# Designing a minibinder against a YkgJ family cysteine cluster protein

The most distinctive residue at this site is a phenylalanine, which sits beside a leucine on a helix of the target, a YkgJ family cysteine cluster protein from Planctomycetota. The binder is an 83-residue minibinder. All structures here are computed, and every verdict on binding is a prediction drawn from them, with nothing measured.

Target sequence: MTAAAAGSESGAGVPEQSGAGEPWYREGLQFTCTQCGDCCTGAPGDVWVTDEELREIADYLGKPIGEIRLFHTRLIRGRMLLTEFGNGDCTFFDPRGRKCTVYKARPVQCRTWPFWNSHLASPQAWQSVCEKCPGSGEGAFFSLEQIQERASRIDM

Starting binder: GNREEAERILTEEEFKELARELLRIVEDAEEARSEEEKRRIMEKLDEIYKKLPNYEYEEPNGGVIYIDMENIKEIIKEIMRKQ

Folding the sequences together gives this model.
């Protein structure tokens, strides 16, 4: 009855196909982390964390989770996030080595960088990330499915 | 709590003592059940704040942590709310 695929209209500007739709990044994107430190420094990034992610960080560092909560997190409207040093850098960024001290235990927000919904909203948003993050747009290939899986882990 | 109001930098020993005291309060918060218990926990935090207003601590890597008692109070409240 109304079963025509949403993409059957030629005047909609963007062709539609059956299935999940056709995001601009459907052919895939490239990324590799160079550990440059740019995503951990500068203006606060508001890194959201769950209790489980804090536990993983605490275990990785060999510290009581209470210490991580007290000195390395803050709350915004009841939601927990990593705090920052006075200069705005992430609390777990080592300024001397320019590396994340908890890289292997990073929260999902950091693990899914750069494949966030906000970065994927348009080719222009993606290009802005590539200008800031030297590994974005280069390196390993990520298929549409791999990108969408990462973007679905956290709505950024 | 305005961060610029507390410009005292703690020594490592002062930070360790504060951390131990606050960690005990976290443990108590995780076990608190009644509103009276929760109120007593917040009173302990207020006593700490009166003695030790907002402070800074410089980690060995050069990073400066702000010890913000309003933030710590909100964290403790959240721990007790999740009971």
């Amino acid at each position: 009855m109304t079963a025509a695929a949403a993409g059957s209209e030629s005047g909609a500007g963007v062709p539609e196909q059956s299935g999940a739709g056709e995001p601009w990044y459907r052919e895939g994107l490239q990324f590799t982390c160079t550990q440059c430190g740019d995503c951990c420094t500068g203006a606060p990034g508001d890194v959201w964390v769950t209790d489980e992610e804090l536990r993983e960080i605490a275990d990785y560092l060999g510290k009581p989770i209470g210490e991580i909560r007290l000195f390395h997190t803050r709350l915004i409207r009841g939601r927990m996030l990593l705090t920052e040093f006075g200069n705005g850098d992430c609390t777990f960024f080592d300024p001397r080595g320019r590396k994340c001290t908890v890289y292997k235990a990073r929260p999902v927000q950091c693990r899914t960088w750069p494949f966030w919904n906000s970065h994927l909203a348009s080719p222009q948003a993606w290009q802005s990330v590539c200008e800031k993050c030297p590994g974005s747009g280069e390196g390993a290939f990520f298929s549409l499915e791999q990108i969408q899986e990462r973007a679905s882990r956290i709505d950024m | 709590g305005n961060r610029e109001e507390a410009e005292r930098i703690l020594t490592e020993e002062e930070f360790k003592e504060l951390a131990r005291e606050l960690l005990r309060i976290v443990e108590d918060a995780e076990e608190a059940r009644s509103e009276e218990e929760k109120r007593r926990i917040m009173e302990k935090l207020d006593e700490i704040y009166k003695k030790l207003p907002n402070y800074e601590y410089e980690e060995p890597n050069g990073g400066v942590i702000y010890i913000d008692m309003e933030n710590i109070k909100e964290i403790i409240k959240e721990i007790m709310r999740k009971q």

At the start, binder helix 1 lies against target Gly66, Glu67, Leu70 and Phe71, while helix 3 meets target Arg69, Leu70 and the strand from Thr73 to Leu75. Every substitution is made in the binder, on the best design so far, called the parent.

## Trial 1: Leu22 to Met, Val26 to Leu, Glu78 to Asp

In helix 1, Leu22 touches target Leu70 and Phe71, and Val26 touches target Leu70. Glu78, in helix 3, rests on target Leu75. Predicted affinity following these substitutions turns out higher, and this design becomes the parent.

Met22 keeps only target Phe71, the longer Leu26 spans target Gly66 and Leu70, and Asp78 adds a salt bridge to target Arg69. Wider helix coverage and the charge pair could both help, but their effects cannot be separated.

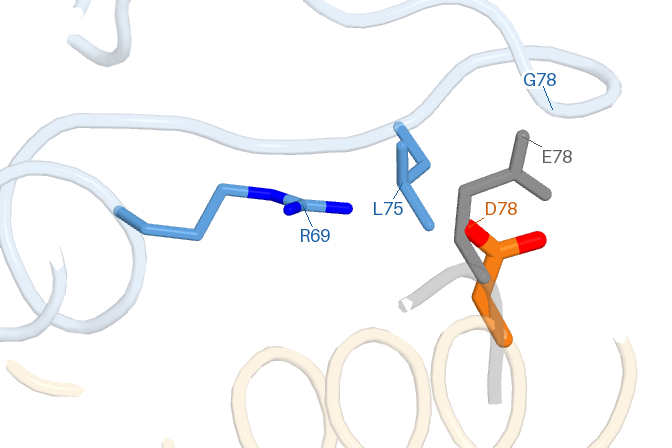
Glu78 to Asp near target Arg69, Leu75 and Gly78, with the old side chain gray, the new one orange and target residues blue. Only one of the repeated predictions is pictured each time, with dashes for its possible hydrogen bonds; the text follows the consensus of the predictions, so the two can differ.

## Trial 2: Glu59 to Leu, Gly62 to Val, Ile79 to Met

Glu59 in strand 1 grazes target Lys63, His72, Phe85 and Thr91, and Gly62 in strand 2 skims target Pro95 and Arg96. Ile79 in helix 3 leans on target Arg69. Relative to the parent, this variant is predicted to bind worse.

Val62 settles against target Phe85 and Pro95, but Leu59 only brushes that phenylalanine and Met79 has no lasting partner. Binder Ile75 also leaves target Arg69, so looser helix 3 packing may outweigh the gains.

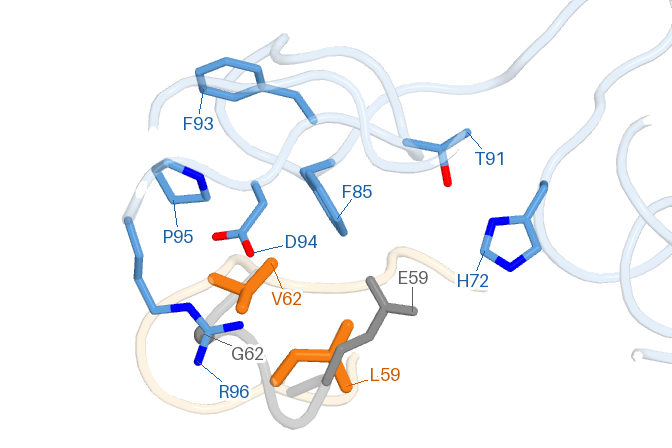
Gly62 to Val and Glu59 to Leu, with target His72, Phe85, Pro95 and Arg96.

## Trial 3: Met22 to Leu

Met22 lies against target Phe71, and this substitution restores the starting residue. For the Leu22 variant, predicted affinity improves, making it the parent.

Leucine touches the same ring. Elsewhere, binder Ile65 moves from target His72 to Phe71, binder Val64 meets target Phe85, and binder Lys82 hydrogen bonds to the backbone of target Gly78. The branched, less flexible leucine may seat the ring better, suggesting that trial 1 gained despite its methionine.

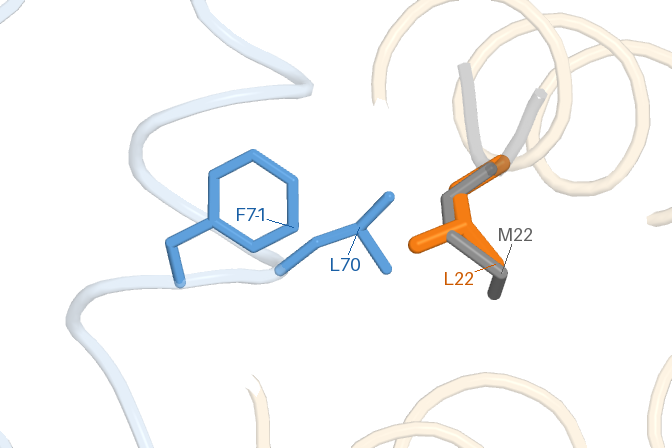
Met22 to Leu beside target Leu70 and Phe71.

## Trial 4: Glu59 to Tyr, Gly63 to Asn, Asp68 to Pro

In this parent, Glu59 forms a salt bridge with target Lys63, while Gly63 and Asp68 in strand 2 have no regular target partners. Taken together, the substitutions appear to disfavor binding in the model.

The binder shifts and the salt bridge goes. Tyr59 and Asn63 touch target Phe85, and Asn63 also reaches target Pro95 and hydrogen bonds to the Phe93 backbone. Pro68 makes no contact. The lost charge pair or a proline-distorted strand could be responsible.

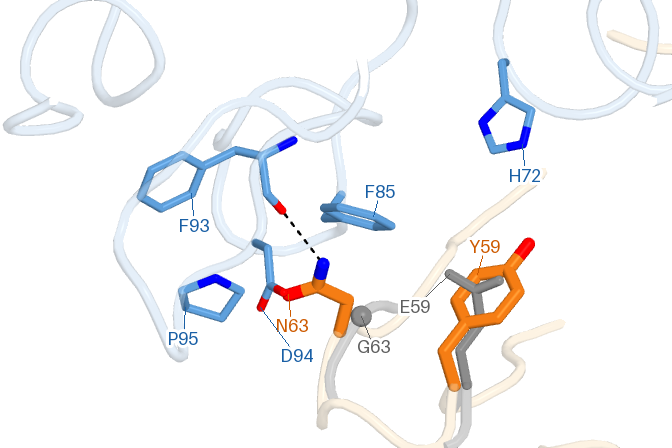
Gly63 to Asn and Glu59 to Tyr near target Phe85, Phe93 and Pro95, with the old binder overlaid on the new pose.

## Trial 5: Glu59 to Tyr

Now only Glu59, the partner of target Lys63, changes. Computed affinity following this substitution turns out lower.

Tyr59 rests against target His72 and hydrogen bonds to it, but the pose shifts and binder Ile75 leaves target Leu70. A neutral ring seems a poor exchange for a carboxylate facing lysine.

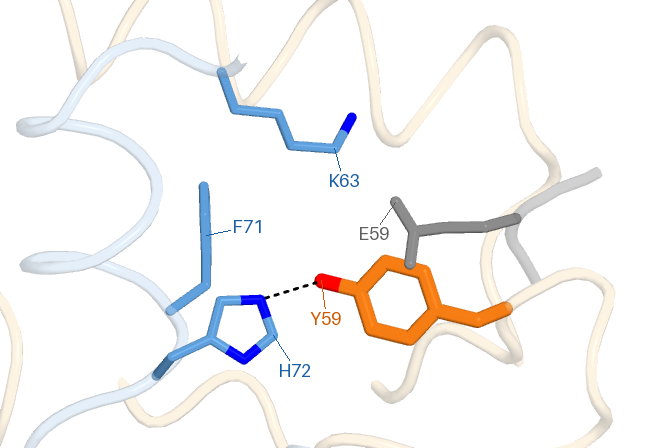
Glu59 to Tyr with target Lys63, Phe71 and His72.

## Trial 6: Glu21 to Leu

Glu21, in helix 1, makes no lasting contact with the target. Relative to the parent, the variant is expected to bind about the same, and it is not kept.

Leu21 finds no partner either. The hydrogen bond from binder Lys82 to target Gly78 disappears without evident cost, so it probably contributes little.

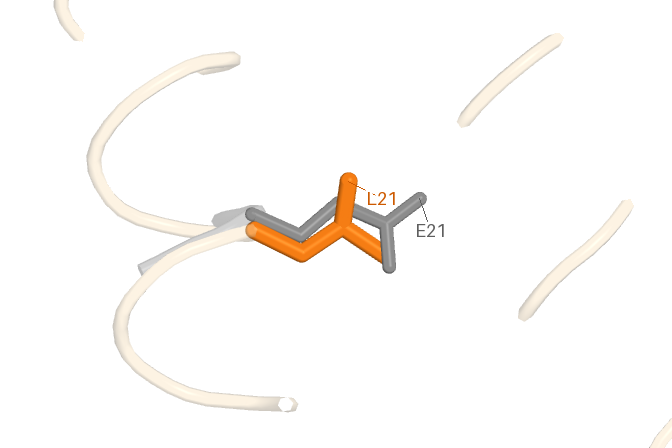
Glu21 to Leu, with no target residue near enough to draw.

## Trial 7: Glu4 to Asp, Leu22 to Phe, Ile75 to Leu

Loop residue Glu4 touches target Gly86, Leu22 touches target Phe71, and Ile75 in helix 3 covers target Arg69 and Leu70. For this variant, modelled affinity declines.

Asp4 loses its contact, Phe22 adds target Leu70, Leu75 keeps the same partners, and binder Glu30 pairs with target Arg69. These contacts do not explain the decline well, though altered side-chain shapes may fit less comfortably.

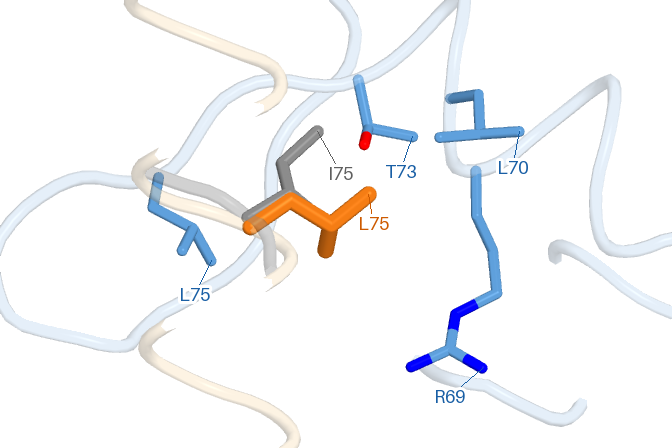
Ile75 to Leu among target Arg69, Leu70, Thr73 and Leu75.

## Trial 8: Ala19 to Val

Ala19, in helix 1, sits against target Phe71. Taken on its own, valine appears neutral for predicted binding, so the parent stays.

Val19 touches the same ring, and binder Ile76 picks up target Leu70. There seems to be room for a little more bulk, but no reward for it.

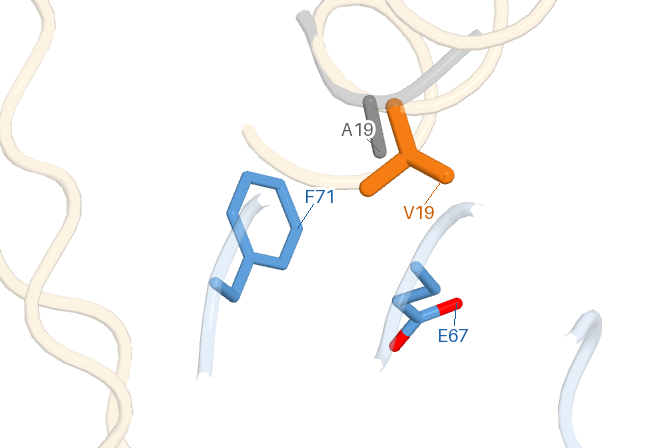
Ala19 to Val beside target Glu67 and Phe71.

## Trial 9: Leu22 to Phe, Leu26 to Met, Ile65 to Tyr

Leu22 and the strand 2 residue Ile65 both contact target Phe71, while Leu26 covers target Gly66 and Leu70. Predicted affinity following these substitutions turns out far lower.

Phe22 keeps the ring and Met26 adds target Arg69, but Tyr65 moves to target His72, and binder Glu59 loses its salt bridge. The added aromatics may crowd the space around target Phe71, although no single substitution can be blamed.

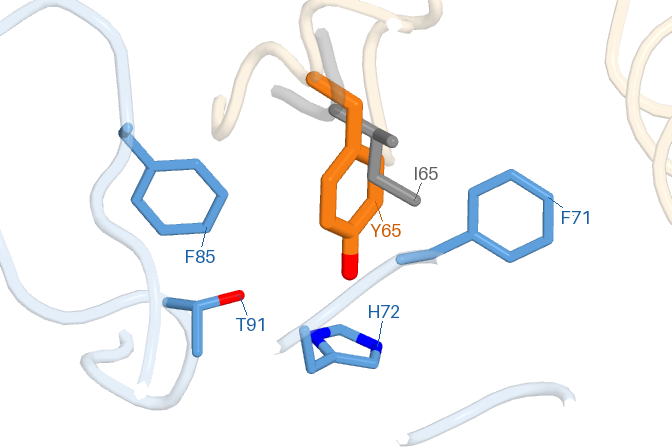
Ile65 to Tyr near target Phe71, His72 and Phe85, with the old binder overlaid on the new pose.

## Trial 10: Glu74 to Val

Glu74, in helix 3, just brushes target Leu75. Relative to the parent, the valine variant is predicted to bind about the same and is set aside.

Val74 makes equally slight contact, probably too slight for its hydrophobicity to matter.

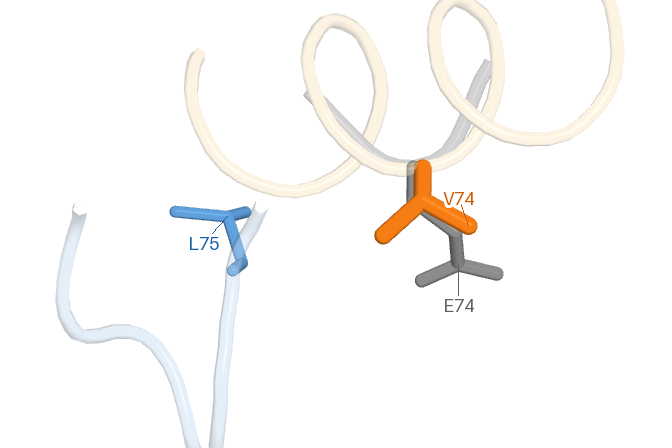
Glu74 to Val near target Leu75.

## Trial 11: Asn71 to Gln

Binder Asn71, in helix 3, hydrogen bonds to the backbone of target Thr73 and lies against target Arg74. For the Gln71 variant, predicted affinity declines.

Glutamine keeps the arginine contact but loses the hydrogen bond. A backbone partner has little freedom to adjust, so the extra methylene probably puts the amide out of position.

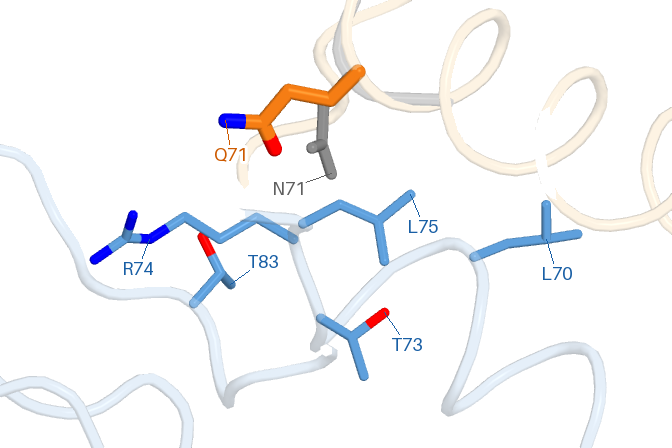
Asn71 to Gln with target Thr73, Arg74 and Leu75.

## Trial 12: Glu4 to Asp, Ile65 to Val, Ile67 to Asp

Glu4 touches target Gly86, and both strand 2 isoleucines press on target Phe71. As a set, these substitutions appear to disfavor modelled binding strongly.

The pose shifts and binder Glu59 loses its salt bridge. Asp4 disengages, Val65 moves to target Phe85, and Asp67 only grazes target Leu70. Putting a carboxylate into a hydrophobic cluster is the likeliest cost, since it must shed water, but that change is not isolated.

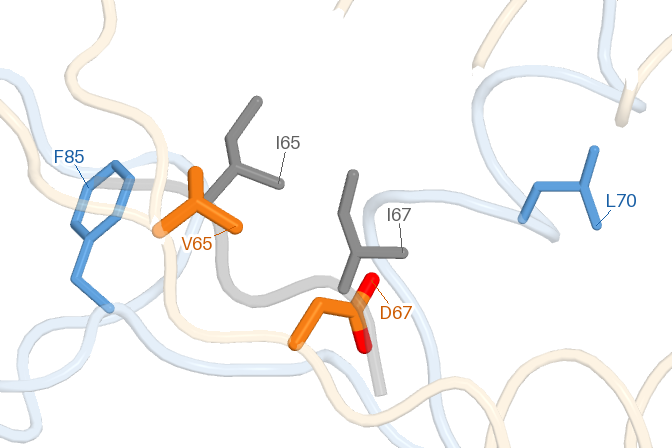
Ile65 to Val and Ile67 to Asp near target Leu70 and Phe85, with the old binder overlaid on the new pose.

## Trial 13: Leu26 to Ala

Leu26 covers target Gly66 and Leu70. Computed affinity following the change to alanine turns out lower.

Ala26 hardly reaches the leucine and misses the glycine, and binder Ile65 comes off target Phe71. Glycine leaves an open patch on a helix, which probably takes a longer side chain to cover.

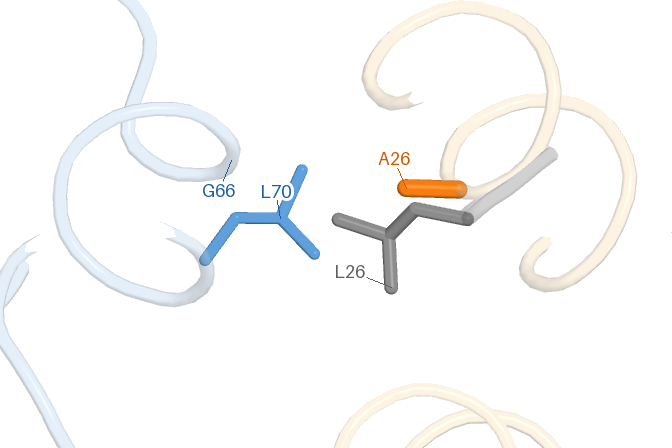
Leu26 to Ala opposite target Gly66 and Leu70.

## Trial 14: Arg3 to Leu

Arg3, in the N-terminal loop, has only a glancing contact with target Gly86. Relative to the parent, this variant is expected to bind about the same, and arginine stays.

Leu3 has no stable target contact, which fits a position that contributes little.

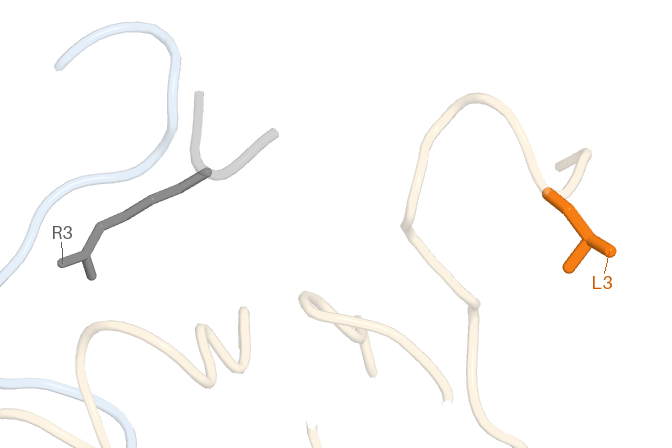
Arg3 to Leu, with the old binder overlaid on the new pose and no target residue near enough to draw.

## Trial 15: Ala19 to Asn

Ala19 offers its methyl group to target Phe71. For the Asn19 variant, predicted affinity holds steady, leaving the parent in place.

Asn19 keeps the ring contact and hydrogen bonds to target Glu67, while binder Glu59 comes close to that same acid. Repulsion, or the cost of desolvating the amide, may cancel the new bond.

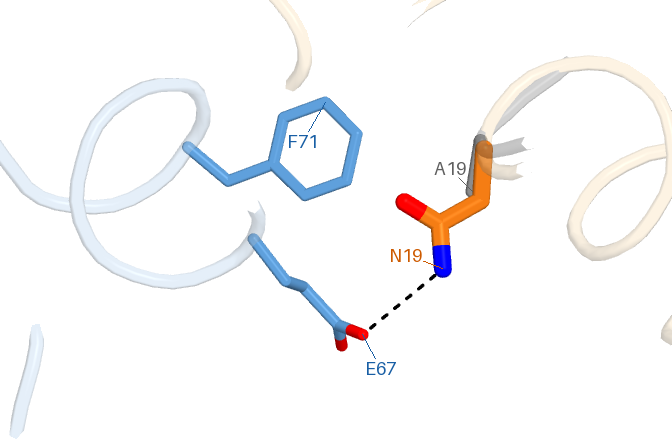
Ala19 to Asn beside target Glu67 and Phe71.

## Trial 16: Gly1 to Thr, Ala19 to Glu, Ile72 to Phe

The terminal Gly1 skims target Gly86, Ala19 touches target Phe71, and Ile72 in helix 3 contacts target Leu70 and Phe71. Taken together, the substitutions appear to weaken predicted binding greatly.

The binder shifts and its Glu59 salt bridge breaks. Thr1 makes no contact, Glu19 sits near the like charge of target Glu67, and Phe72 retains only target Leu70. Repulsion and crowding are both plausible causes.

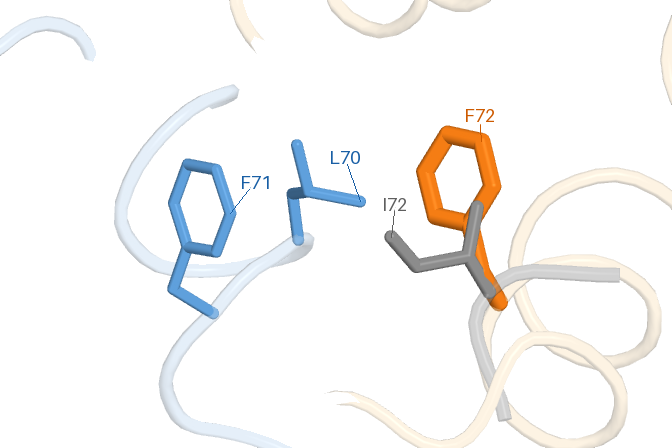
Ile72 to Phe with target Leu70 and Phe71.

## Trial 17: Ile72 to Tyr

Here Ile72, which spans target Leu70 and Phe71, changes alone. Predicted affinity following this substitution turns out far lower.

Tyr72 keeps only the leucine, the pose shifts, and binder Glu59 parts from target Lys63. The resemblance to trial 16 suggests that an aromatic ring is too bulky here and displaces the binder.

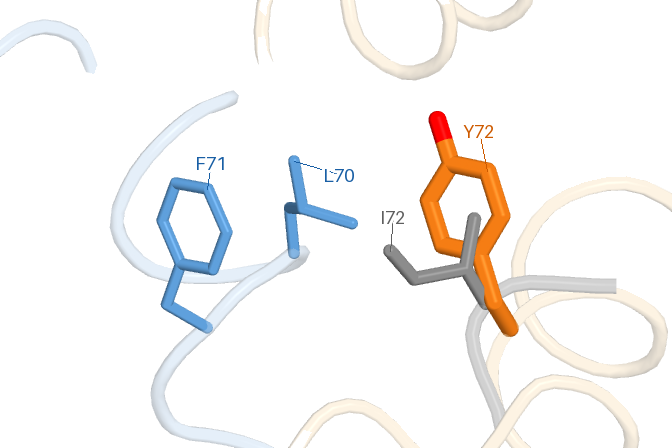
Ile72 to Tyr with target Leu70 and Phe71.

## Trial 18: Ile67 to Leu

Ile67 meets target Phe71 from strand 2. Relative to the parent, the leucine variant is predicted to bind worse.

Leu67 still touches the ring, so the contacts offer little explanation. Isoleucine's beta branching generally suits strands and may give a closer fit.

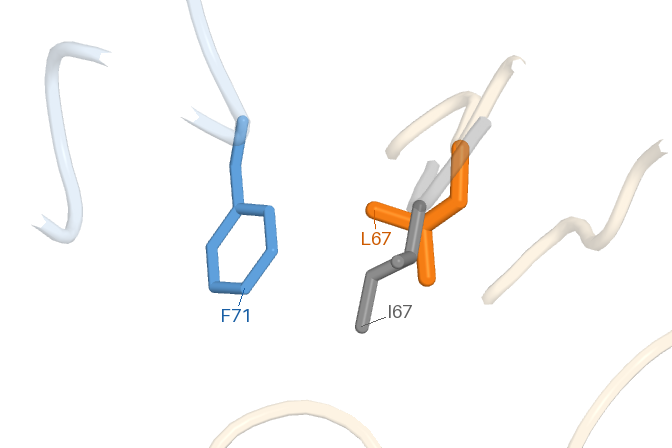
Ile67 to Leu beside target Phe71.

## Trial 19: Arg3 to Asp, Phe15 to Tyr, Glu74 to Ile

Phe15, in helix 1, lies against target Phe71, while Arg3 and Glu74 lightly touch target Gly86 and Leu75, respectively. For this variant, computed affinity holds steady, and the parent is retained.

Tyr15 keeps the ring contact and hydrogen bonds to target Glu67, Asp3 has no partner, and Ile74 remains marginal. The new bond may simply replace one to water.

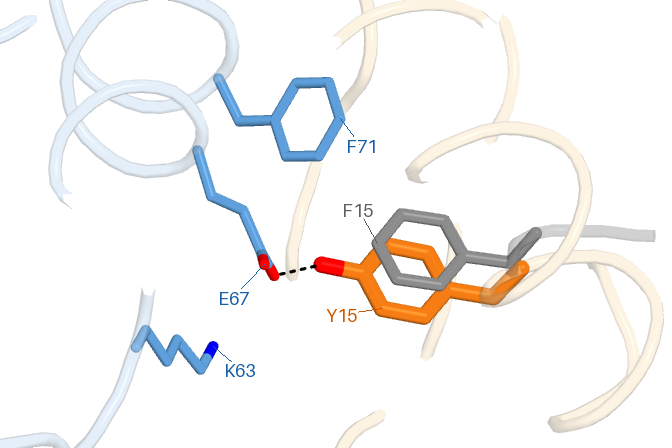
Phe15 to Tyr with target Lys63, Glu67 and Phe71.

## What this target wants from a binder

The best design overall comes from trial 3. It carries Val26 to Leu and Glu78 to Asp and is predicted to bind better than the start, with a confidently modelled interface.

Final binder: GNREEAERILTEEEFKELARELLRILEDAEEARSEEEKRRIMEKLDEIYKKLPNYEYEEPNGGVIYIDMENIKEIIKDIMRKQ

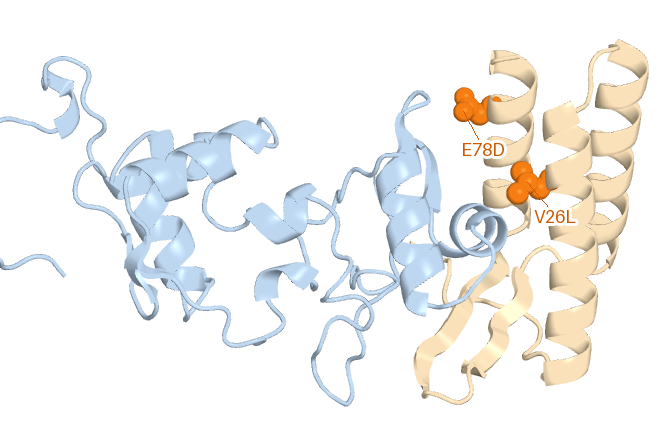
The final complex, with the target pale blue, the binder pale orange and side chains that differ from the start as orange spheres.

The predictions favor a closely fitted hydrophobic cradle for target Phe71, built from binder Phe15, Ala19, Leu22, Ile65, Ile67 and Ile72. Shape seems to matter: leucine is preferred to methionine at 22, and isoleucine is preferred to leucine at 67 and to tyrosine at 72. Next to this, binder Leu26, Ile72 and Ile75 cover target Leu70, and position 26 does better with leucine's reach than with alanine.

Among polar groups, the predictions favor binder Asn71 facing the backbone of target Thr73, and binder Glu59 facing target Lys63. The value of binder Asp78 is uncertain, since it is never tested alone and its salt bridge is absent from the final model.

Binder positions 3, 21 and 74 tolerate the changes tried, and 19 accepts valine or asparagine, but hydrogen bonds to target Glu67 bring no predicted gain. The clearest thing to avoid is an aromatic at binder position 72. Aromatics at 22 or 65 and acids at 19 or 67 are also suspect, though they appear only in combinations. Every large predicted loss takes a binder side chain off target Phe71 and breaks the salt bridge to target Lys63, so the predictions favor designs that preserve both.